# Designing an antibody Fv against a bacterial XRE family regulator

The target was an XRE family transcriptional regulator from bacteria, possibly a single domain of it.

Target sequence: MSRPRIPVDTAKARALGETLREFRKELGLSQEEYAFRCGLDRTYVSGVERGVRNPTFQVICRFAATLDVNLESFFRQVDSRLDS

Starting antibody, with each chain numbered sequentially: VH: EVQLQQSGPELVQPGASVKISCKTSGYRGKYPNIHWVKQSHGKSLEWIGGILSSYDIISYKQSFKDKATLTVDKSSSTAYMELNSLTSEDSAVYYCATASNTYWGQGTLVTVSA VL: DILLTQSPAILSVSPGERVSFSCRASQSVSDNLHWFQQRINGSPRLLIEYADMLESGIPSRFSGSGSGTDFTLTINSVESEDIADYYCQQSNDLPHTFGSGTKLEIK

Predicted complex (target, then binder):
Amino acid sequence: MSRPRIPVDTAKARALGETLREFRKELGLSQEEYAFRCGLDRTYVSGVERGVRNPTFQVICRFAATLDVNLESFFRQVDSRLDS
Amino acid sequence: EVQLQQSGPELVQPGASVKISCKTSGYRGKYPNIHWVKQSHGKSLEWIGGILSSYDIISYKQSFKDKATLTVDKSSSTAYMELNSLTSEDSAVYYCATASNTYWGQGTLVTVSA
Amino acid sequence: DILLTQSPAILSVSPGERVSFSCRASQSVSDNLHWFQQRINGSPRLLIEYADMLESGIPSRFSGSGSGTDFTLTINSVESEDIADYYCQQSNDLPHTFGSGTKLEIK
């Protein structure tokens, strides 16, 4: 009955979290201020930034919109943090 | 790179007021989220006040509520702290910083002469 | 107000040694605890935010750990440029508060 789950890609989760954190810090926002603007808990934002949460695409869109960054620019920065 | 530039040192008499400025540059947003910190000589850092996560709500430590007034001029990207009714206990270095603590001003020395 | 107790007040170590700074909160601050370095005549410099998140541009010899009430800043191998005062700060509750600091001296 149980099926193998898709393994968590920790490198991509970390790259996503680091990207989010750097954009947040460029705006001068604390995690609490950013979470408030996104309608999320600070601990959720912290978990995403640490790479221990895998946000949905809809949540990622919310993150980018709140940062006033389009998705192309956001994911270009994510890719720049990935090792080949 | 973001920089916070504070106004220069102040030497003032007891009972006077002083207004310290903190100008941001290189900041992507135009509206700085700034908090202020006092450091008396030989003492630790003390948070004075700043903007809460809710927009336009300024919070003060209770002991500074009647001492300090925090304002922002959005058009010049400059935050201000006014200290009133100065006494020798107000002599300190005052810092501004972004709410994330990532960027700090260079500090403004205020000396209240007897 | 949440009291942050830093110990010891002074750490005196030789270059290359591992050193740890303690910060204890009077009540839980979750992971909302930050570490700063302040060199003589300098502004505070953020080293670590939210207990263990190292700031960009800070050497990897710095690390943070802890949650709740007990927090530690560690320098894996102390260098002479690390001579400074080190402060913890909590931002879980208003007013935000700082510890009294620990002075790092290099023999």

All structures and binding changes described here were computed predictions, not measurements.

## Variant 1

Phenylalanine in place of heavy-chain Arg28, tryptophan in place of heavy-chain Ser100 and glutamate in place of light-chain Met53 were predicted to weaken binding greatly. Originally, Arg28 had rested against target Leu27 and hydrogen-bonded to the target's Leu67 backbone, Ser100 had lain against target Gly28, and Met53 had touched target Arg21, Glu49 and Arg50. The variant could not be placed reliably on the target, so no new contacts explained the loss. The starting antibody remained the working design.

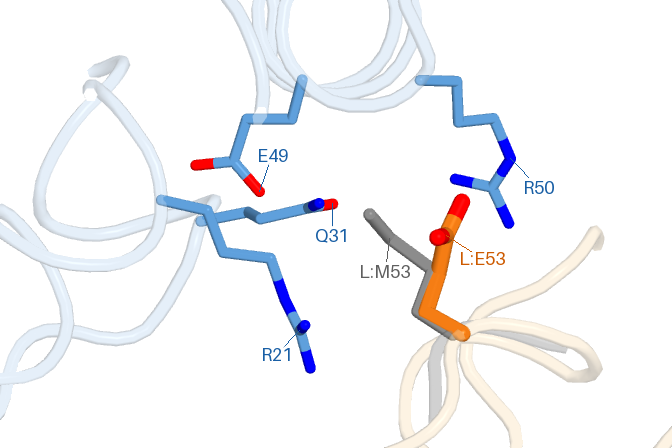
Glutamate in place of light-chain Met53, overlaid on the earlier pose near target Arg21, Glu49 and Arg50, with the old side chain gray, the new one orange and target residues blue. Here and below, any dashes link polar atoms that lie close in one sampled model; a bond that most other predictions lack is treated as absent in the text.

## Variant 2

In the heavy chain, serine in place of Asn33, arginine in place of Leu52 and aspartate in place of Ser100 appeared to boost predicted binding. Asn33 and Leu52 had only grazed target Glu33; now Ser33 hydrogen-bonded to it and Arg52 packed against it. In CDR-H3, Asp100 formed a salt bridge with target Lys25 and a backbone hydrogen bond with target Gly28. Better matching of polar groups probably helped, though no single replacement could be credited. All three were carried forward.

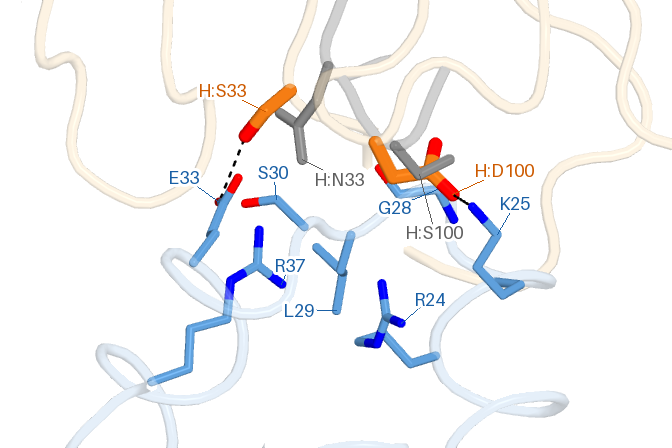
Aspartate in place of heavy-chain Ser100 and serine in place of heavy-chain Asn33, with target Lys25, Gly28 and Glu33.

## Variant 3

With valine in place of heavy-chain Arg28 and glutamate in place of heavy-chain Ala99, the predicted verdict was weaker binding. Valine gave up arginine's salt bridge to target Glu26 and its hydrogen bonds to the backbone of target Leu67 and Asp68. Glu99 reached further than alanine and hydrogen-bonded to target Ser30, but approached the like-charged target Glu33. Either cost might have mattered, and neither replacement was kept.

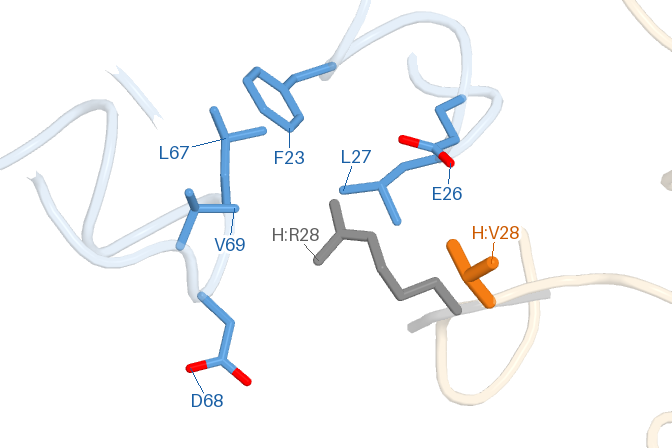
Valine in place of heavy-chain Arg28, near target Glu26, Leu27, Leu67 and Asp68.

## Variant 4

For aspartate in place of heavy-chain Thr98, serine in place of heavy-chain Asp100 and tyrosine in place of light-chain Ser30, predicted binding was about the same. Asp98 sat against target Gly28 as threonine had, while Ser100 lost the salt bridge to target Lys25. Light-chain position 30 went from brushing target Arg42 to making no lasting contact. Heavy-chain Tyr27 and Arg28 also shifted their contacts, but why the losses cost so little was unclear. The working design was unchanged.

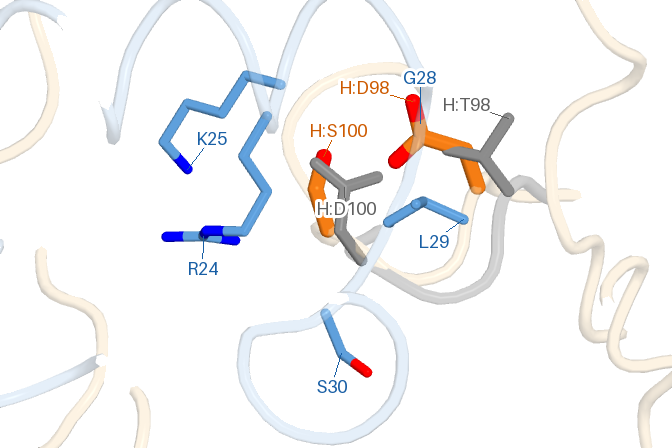
Serine in place of heavy-chain Asp100 and aspartate in place of heavy-chain Thr98, beside target Lys25 and Gly28.

## Variant 5

Glutamate in place of heavy-chain Ala99, together with leucine in place of light-chain His96, appeared roughly neutral for predicted binding. Where alanine had scarcely reached the target, Glu99 hydrogen-bonded to both the side chain and backbone of target Ser30. Target Glu33 lost its bond to heavy-chain Ser33 but gained bonds to heavy-chain Arg52 and Ser54. Light-chain position 96 made no lasting contact either way. The added bonds brought no clear advantage, and the pair was set aside.

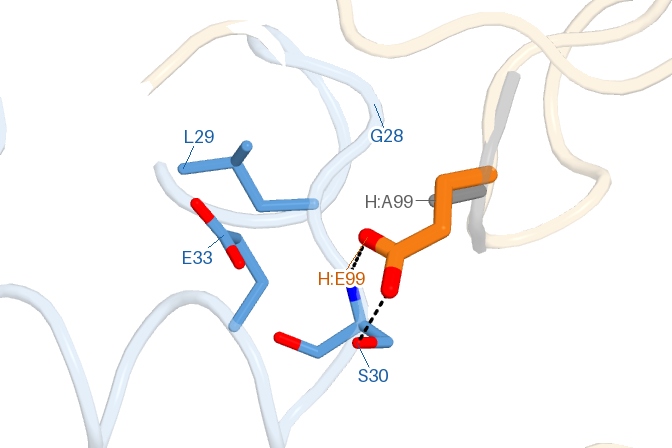
Glutamate in place of heavy-chain Ala99, with target Gly28, Leu29, Ser30 and Glu33.

## Variant 6

When glycine in place of heavy-chain Ile57 accompanied glutamate in place of heavy-chain Ala99, binding was predicted to improve. Glu99 again engaged target Ser30, and heavy-chain Arg52 again formed a salt bridge with target Glu33. Unlike in variant 5, heavy-chain Ser53 also gained a hydrogen bond to target Arg37. Neither residue at position 57 held a steady target contact, so glycine may have acted indirectly by letting CDR-H2 settle differently. Both replacements entered the working design.

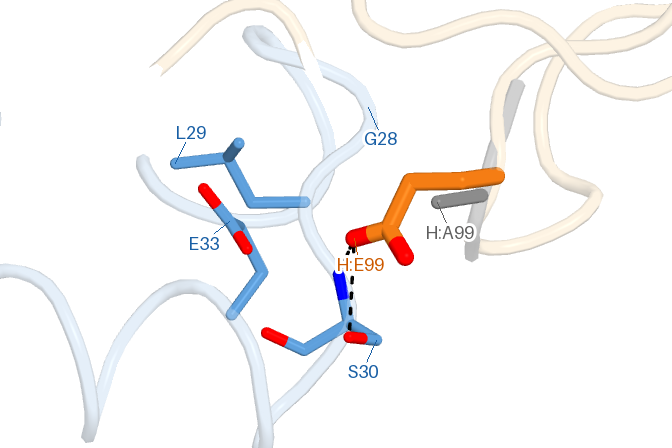
Glutamate in place of heavy-chain Ala99, beside target Ser30 and Glu33.

## Variant 7

Serine in place of heavy-chain Asp100 and glutamate in place of light-chain Asp52 were predicted to weaken binding. The longer Glu52, in CDR-L2, preserved the salt bridge to target Arg50. Ser100 kept the backbone bond to target Gly28 but lost the salt bridge to target Lys25 and the contact with target Ser30. That loss was a plausible cause, although variant 4 had tolerated serine alongside different neighbors. Both aspartates stayed.

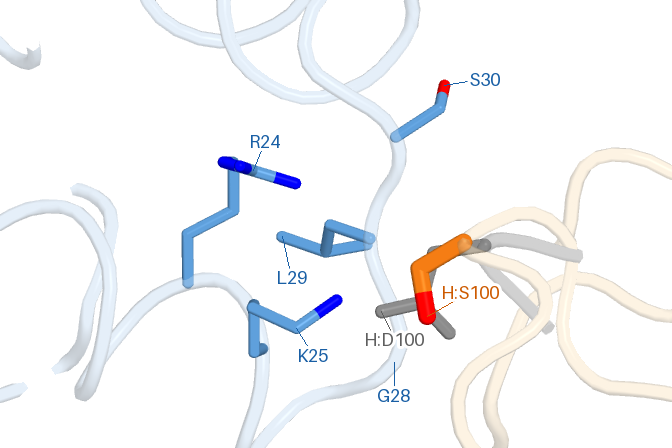
Serine in place of heavy-chain Asp100, with target Lys25, Gly28, Leu29 and Ser30.

## Variant 8

In the heavy chain, tryptophan in place of Tyr27, lysine in place of Glu99 and glycine in place of Asp100 appeared to compromise predicted binding severely. Trp27 still touched target Leu27 but lost tyrosine's hydrogen bond to its backbone. Lys99 lay against target Glu33 and gave up the bonds to target Ser30, while Gly100 retained only the backbone bond to target Gly28. Removing both acids probably loosened CDR-H3's hold on this target loop. None was kept.

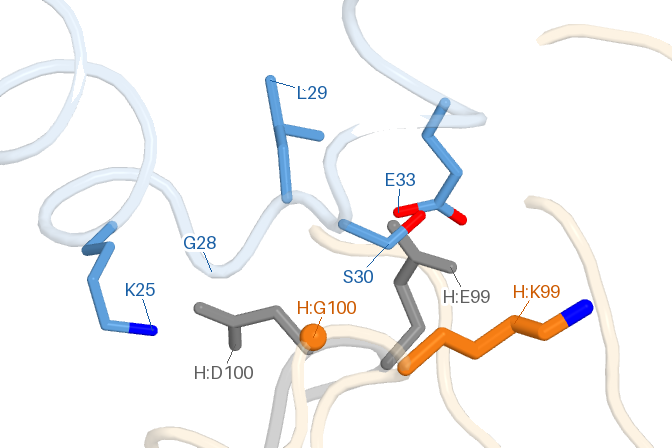
Glycine in place of heavy-chain Asp100 and lysine in place of heavy-chain Glu99, near target Lys25, Ser30 and Glu33.

## Variant 9

With valine in place of heavy-chain Arg28 and leucine in place of heavy-chain Pro32, the predicted verdict was stronger binding. Valine again surrendered arginine's polar bonds, and Leu32 lost proline's faint contact with target Leu27. Their neighbors compensated: heavy-chain Tyr27 took up contacts with target Glu26 and the Leu67 backbone, and heavy-chain Lys30 settled against target Leu27.

Valine had been part of a setback in variant 3, so its effect seemed to depend on context, perhaps on how CDR-H1 rearranged without proline. Both replacements were carried forward.

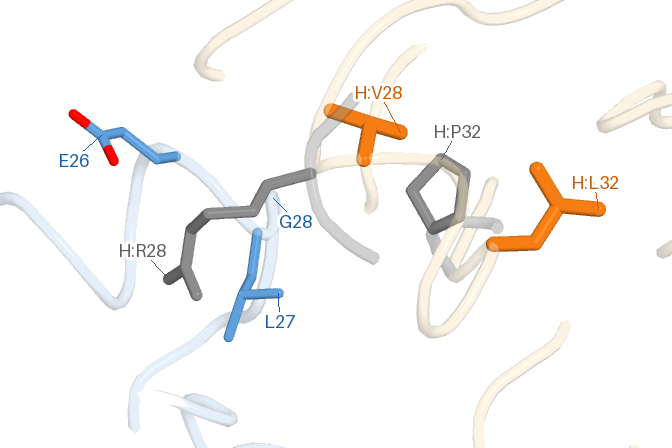
Valine in place of heavy-chain Arg28 and leucine in place of heavy-chain Pro32, near target Glu26 and Leu27, with the old binder overlaid on the new pose.

## Variant 10

For aspartate in place of both heavy-chain Tyr27 and light-chain Glu49, binding was predicted to suffer greatly. Asp27 lost all of tyrosine's steady contacts, plausibly because a short acid was poorly suited to lie beside target Glu26. In the light-chain framework, Asp49 kept salt bridges to target Arg21 and Lys25 but no longer packed against them or reached target Arg24. Side-chain length seemed to matter even with charge conserved. The working design stood.

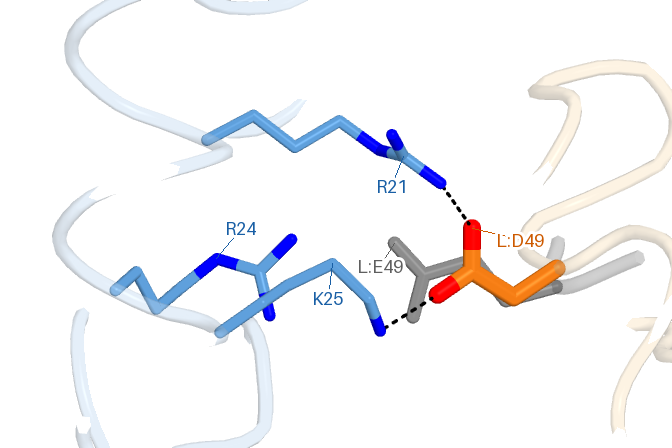
Aspartate in place of light-chain Glu49, facing target Arg21, Arg24 and Lys25.

## Variant 11

Leucine in place of heavy-chain Tyr27, lysine in place of heavy-chain Glu99 and arginine in place of light-chain Asn32 appeared to reduce predicted binding sharply. The original residues had hydrogen-bonded to target Leu67, Ser30 and Glu32, respectively. No trustworthy arrangement of the new complex emerged, leaving the cause unresolved, and the variant was dropped.

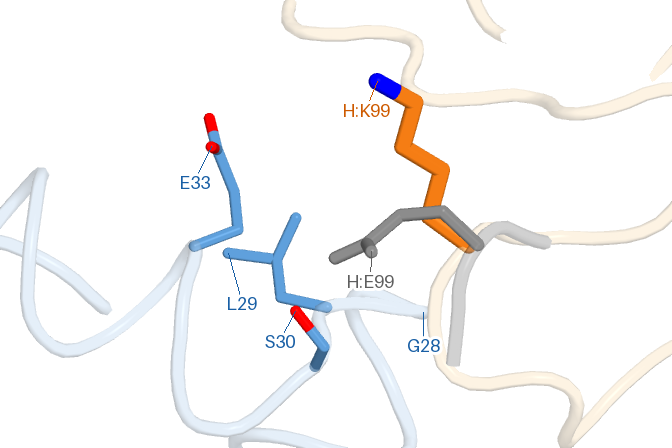
Lysine in place of heavy-chain Glu99, overlaid on the earlier pose beside target Ser30 and Glu33.

## Variant 12

When glutamate in place of heavy-chain Tyr103 joined alanine in place of light-chain Tyr50, much weaker binding was predicted. Tyr103 had only skimmed target Lys25 and Glu26, and glutamate made no lasting contact. Tyr50, in CDR-L2, had covered target Gln31, Glu32 and Arg42 and hydrogen-bonded to the first two. Alanine preserved only a backbone bond to target Arg50, making the missing ring the likelier cause. Both tyrosines stayed.

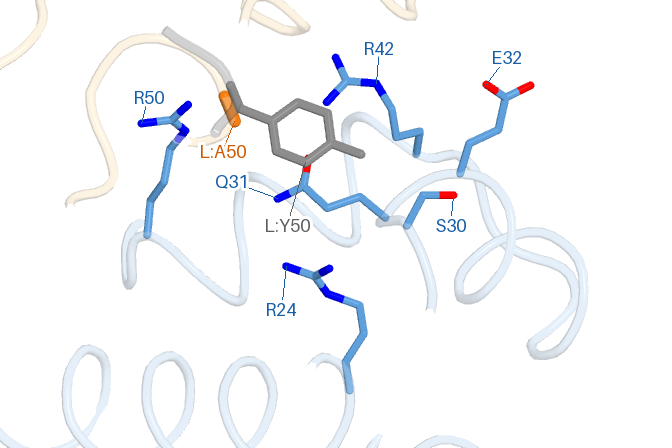
Alanine in place of light-chain Tyr50, with target Gln31, Glu32, Arg42 and Arg50.

## Variant 13

With arginine in place of heavy-chain Tyr27 and leucine in place of light-chain His96, predicted binding improved. Like tyrosine, Arg27 lay along target Glu26 and Leu27 and hydrogen-bonded to the target's Leu67 backbone, but it added a salt bridge to Glu26. A few hydrogen bonds elsewhere disappeared. Position 96 still had no steady target contact, so arginine was the likelier contributor, although it was not tested alone. Both joined the working design.

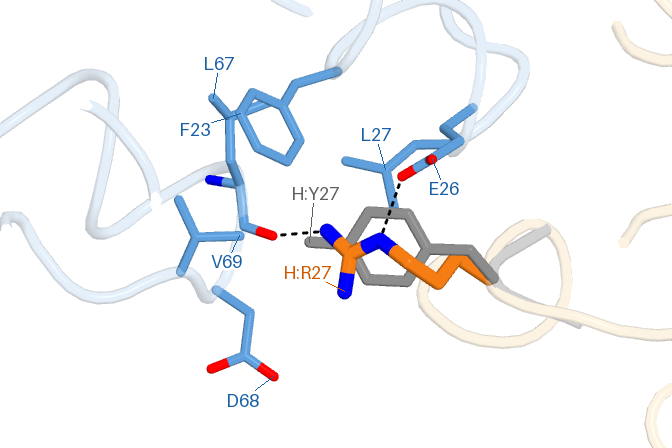
Arginine in place of heavy-chain Tyr27, beside target Glu26, Leu27 and Leu67.

## Variant 14

Lysine in place of both heavy-chain Arg27 and heavy-chain Glu99 appeared to compromise predicted binding severely. Lys27 kept the salt bridge to target Glu26 but lost the contacts with target Leu27 and Leu67, suggesting that charge alone could not reproduce arginine's fit. Lys99 again abandoned target Ser30, and heavy-chain Arg52 lost its bond to that residue too. Neither lysine was kept.

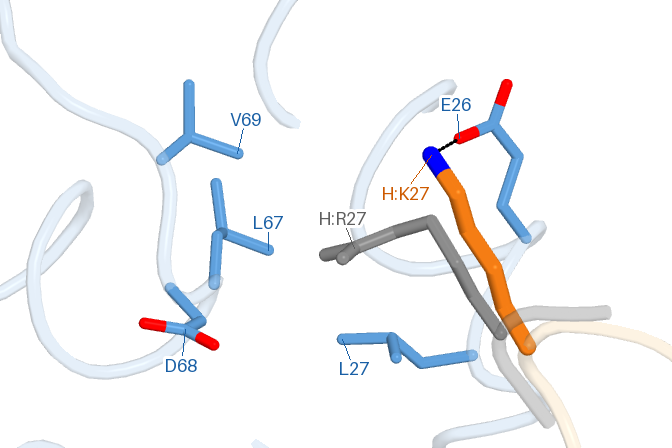
Lysine in place of heavy-chain Arg27, near target Glu26, Leu27 and Leu67.

## Variant 15

With tryptophan in place of both heavy-chain Thr102 and light-chain Tyr50, the predicted verdict was a large impairment. Trp102 still touched target Lys25 but lost threonine's hydrogen bond to it. Trp50 contacted target Gln31, Glu32 and Arg42, bonding to the Gln31 side chain instead of its backbone. Heavy-chain Arg52 and Ser53 lost contacts, so the larger rings may have disturbed the wider fit. The working design was retained.

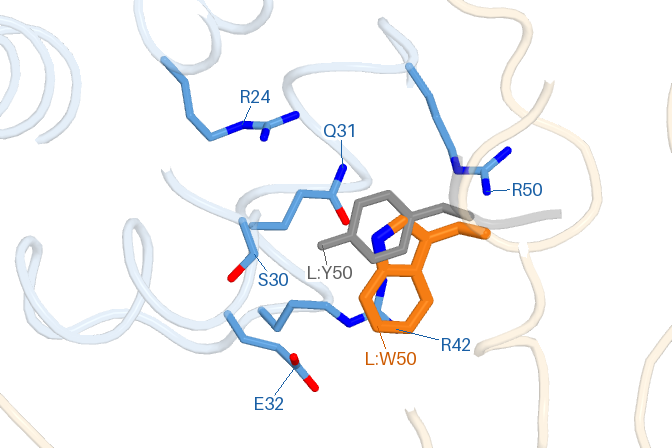
Tryptophan in place of light-chain Tyr50, with target Gln31, Glu32 and Arg42.

## Variant 16

For tyrosine in place of heavy-chain Arg27 and serine in place of heavy-chain Arg52, binding was predicted to fall steeply. Tyr27 kept arginine's contacts except the salt bridge to target Glu26. Ser52 offered target Glu33 a hydrogen bond instead of a salt bridge and no longer reached target Ser30. Heavy-chain Glu99 now lay close to target Glu33, suggesting that Arg52 had helped offset these neighboring negative charges. Both arginines stayed.

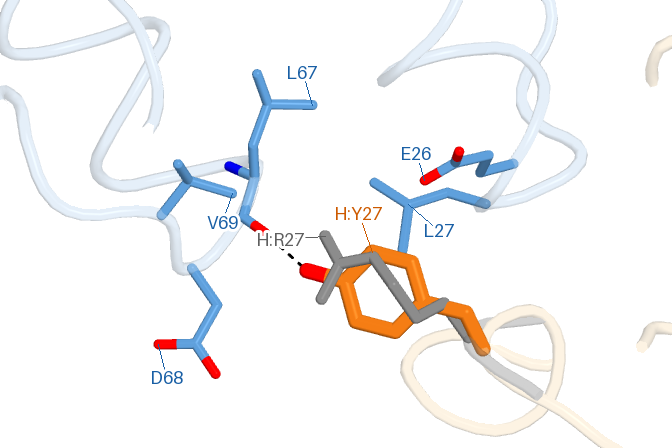
Tyrosine in place of heavy-chain Arg27, beside target Glu26, Leu27 and Leu67.

## Variant 17

Arginine in place of heavy-chain Tyr31 and threonine in place of heavy-chain Asp100 appeared to weaken predicted binding greatly. Arg31 kept tyrosine's contacts with target Leu27, Leu29 and Thr66 and added a salt bridge to target Asp68, but brought positive charge near target Arg37. Thr100 lost both the salt bridge to target Lys25 and the backbone bond to target Gly28. Repulsion and lost bonds may both have contributed, and the pair was discarded.

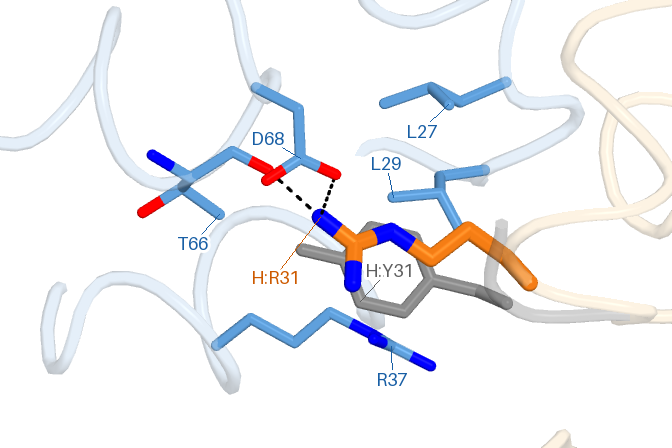
Arginine in place of heavy-chain Tyr31, among target Leu27, Leu29, Arg37, Thr66 and Asp68.

## What the predictions favored

Variant 13 was the best design overall, with a confidently modelled interface and predicted binding far better than the starting antibody's. It combined the replacements from variants 2, 6, 9 and 13.

Final sequence: VH: EVQLQQSGPELVQPGASVKISCKTSGRVGKYLSIHWVKQSHGKSLEWIGGIRSSYDGISYKQSFKDKATLTVDKSSSTAYMELNSLTSEDSAVYYCATEDNTYWGQGTLVTVSA VL: DILLTQSPAILSVSPGERVSFSCRASQSVSDNLHWFQQRINGSPRLLIEYADMLESGIPSRFSGSGSGTDFTLTINSVESEDIADYYCQQSNDLPLTFGSGTKLEIK

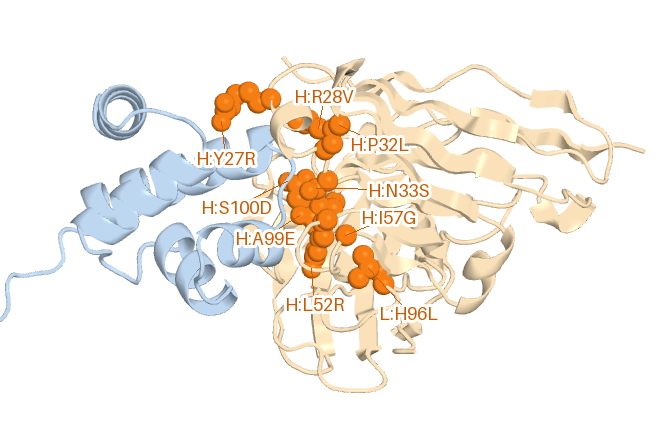
The whole final complex, with the target pale blue, the binder pale orange and side chains that differ from the start as orange spheres.

The predictions favored acids facing the target's basic residues. Light-chain Glu49 and Glu55 and heavy-chain Asp100 paired with the patch formed by target Arg21, Arg24 and Lys25, while light-chain Asp31 and Asp52 served target Arg42 and Arg50. Facing the target's acids, they favored long basic side chains: heavy-chain Arg27 at target Glu26, Lys30 at target Asp68 and Arg52 at target Glu33.

Between these charges, the target's loop from Gly28 to Ser30 suited the hydrogen bonds of heavy-chain Glu99 and Asp100. Tyrosines fitted at heavy-chain 31, against target Leu27 and Leu29, and at light-chain 50, against target Gln31 and Arg42. Small hydroxyl-bearing residues at heavy-chain 53, 54 and 102 bonded to target Arg37, Glu33 and Lys25, respectively.

Because replacements always came in combination, the warnings were inferences too. The predictions argued against lysine at heavy-chain 99, an acid at heavy-chain 27, positive charge beside target Arg37 and, usually, removing the acid at heavy-chain 100. They also disfavored shortening light-chain Glu49, shrinking or enlarging light-chain Tyr50, and putting tryptophan at heavy-chain 100 or 102.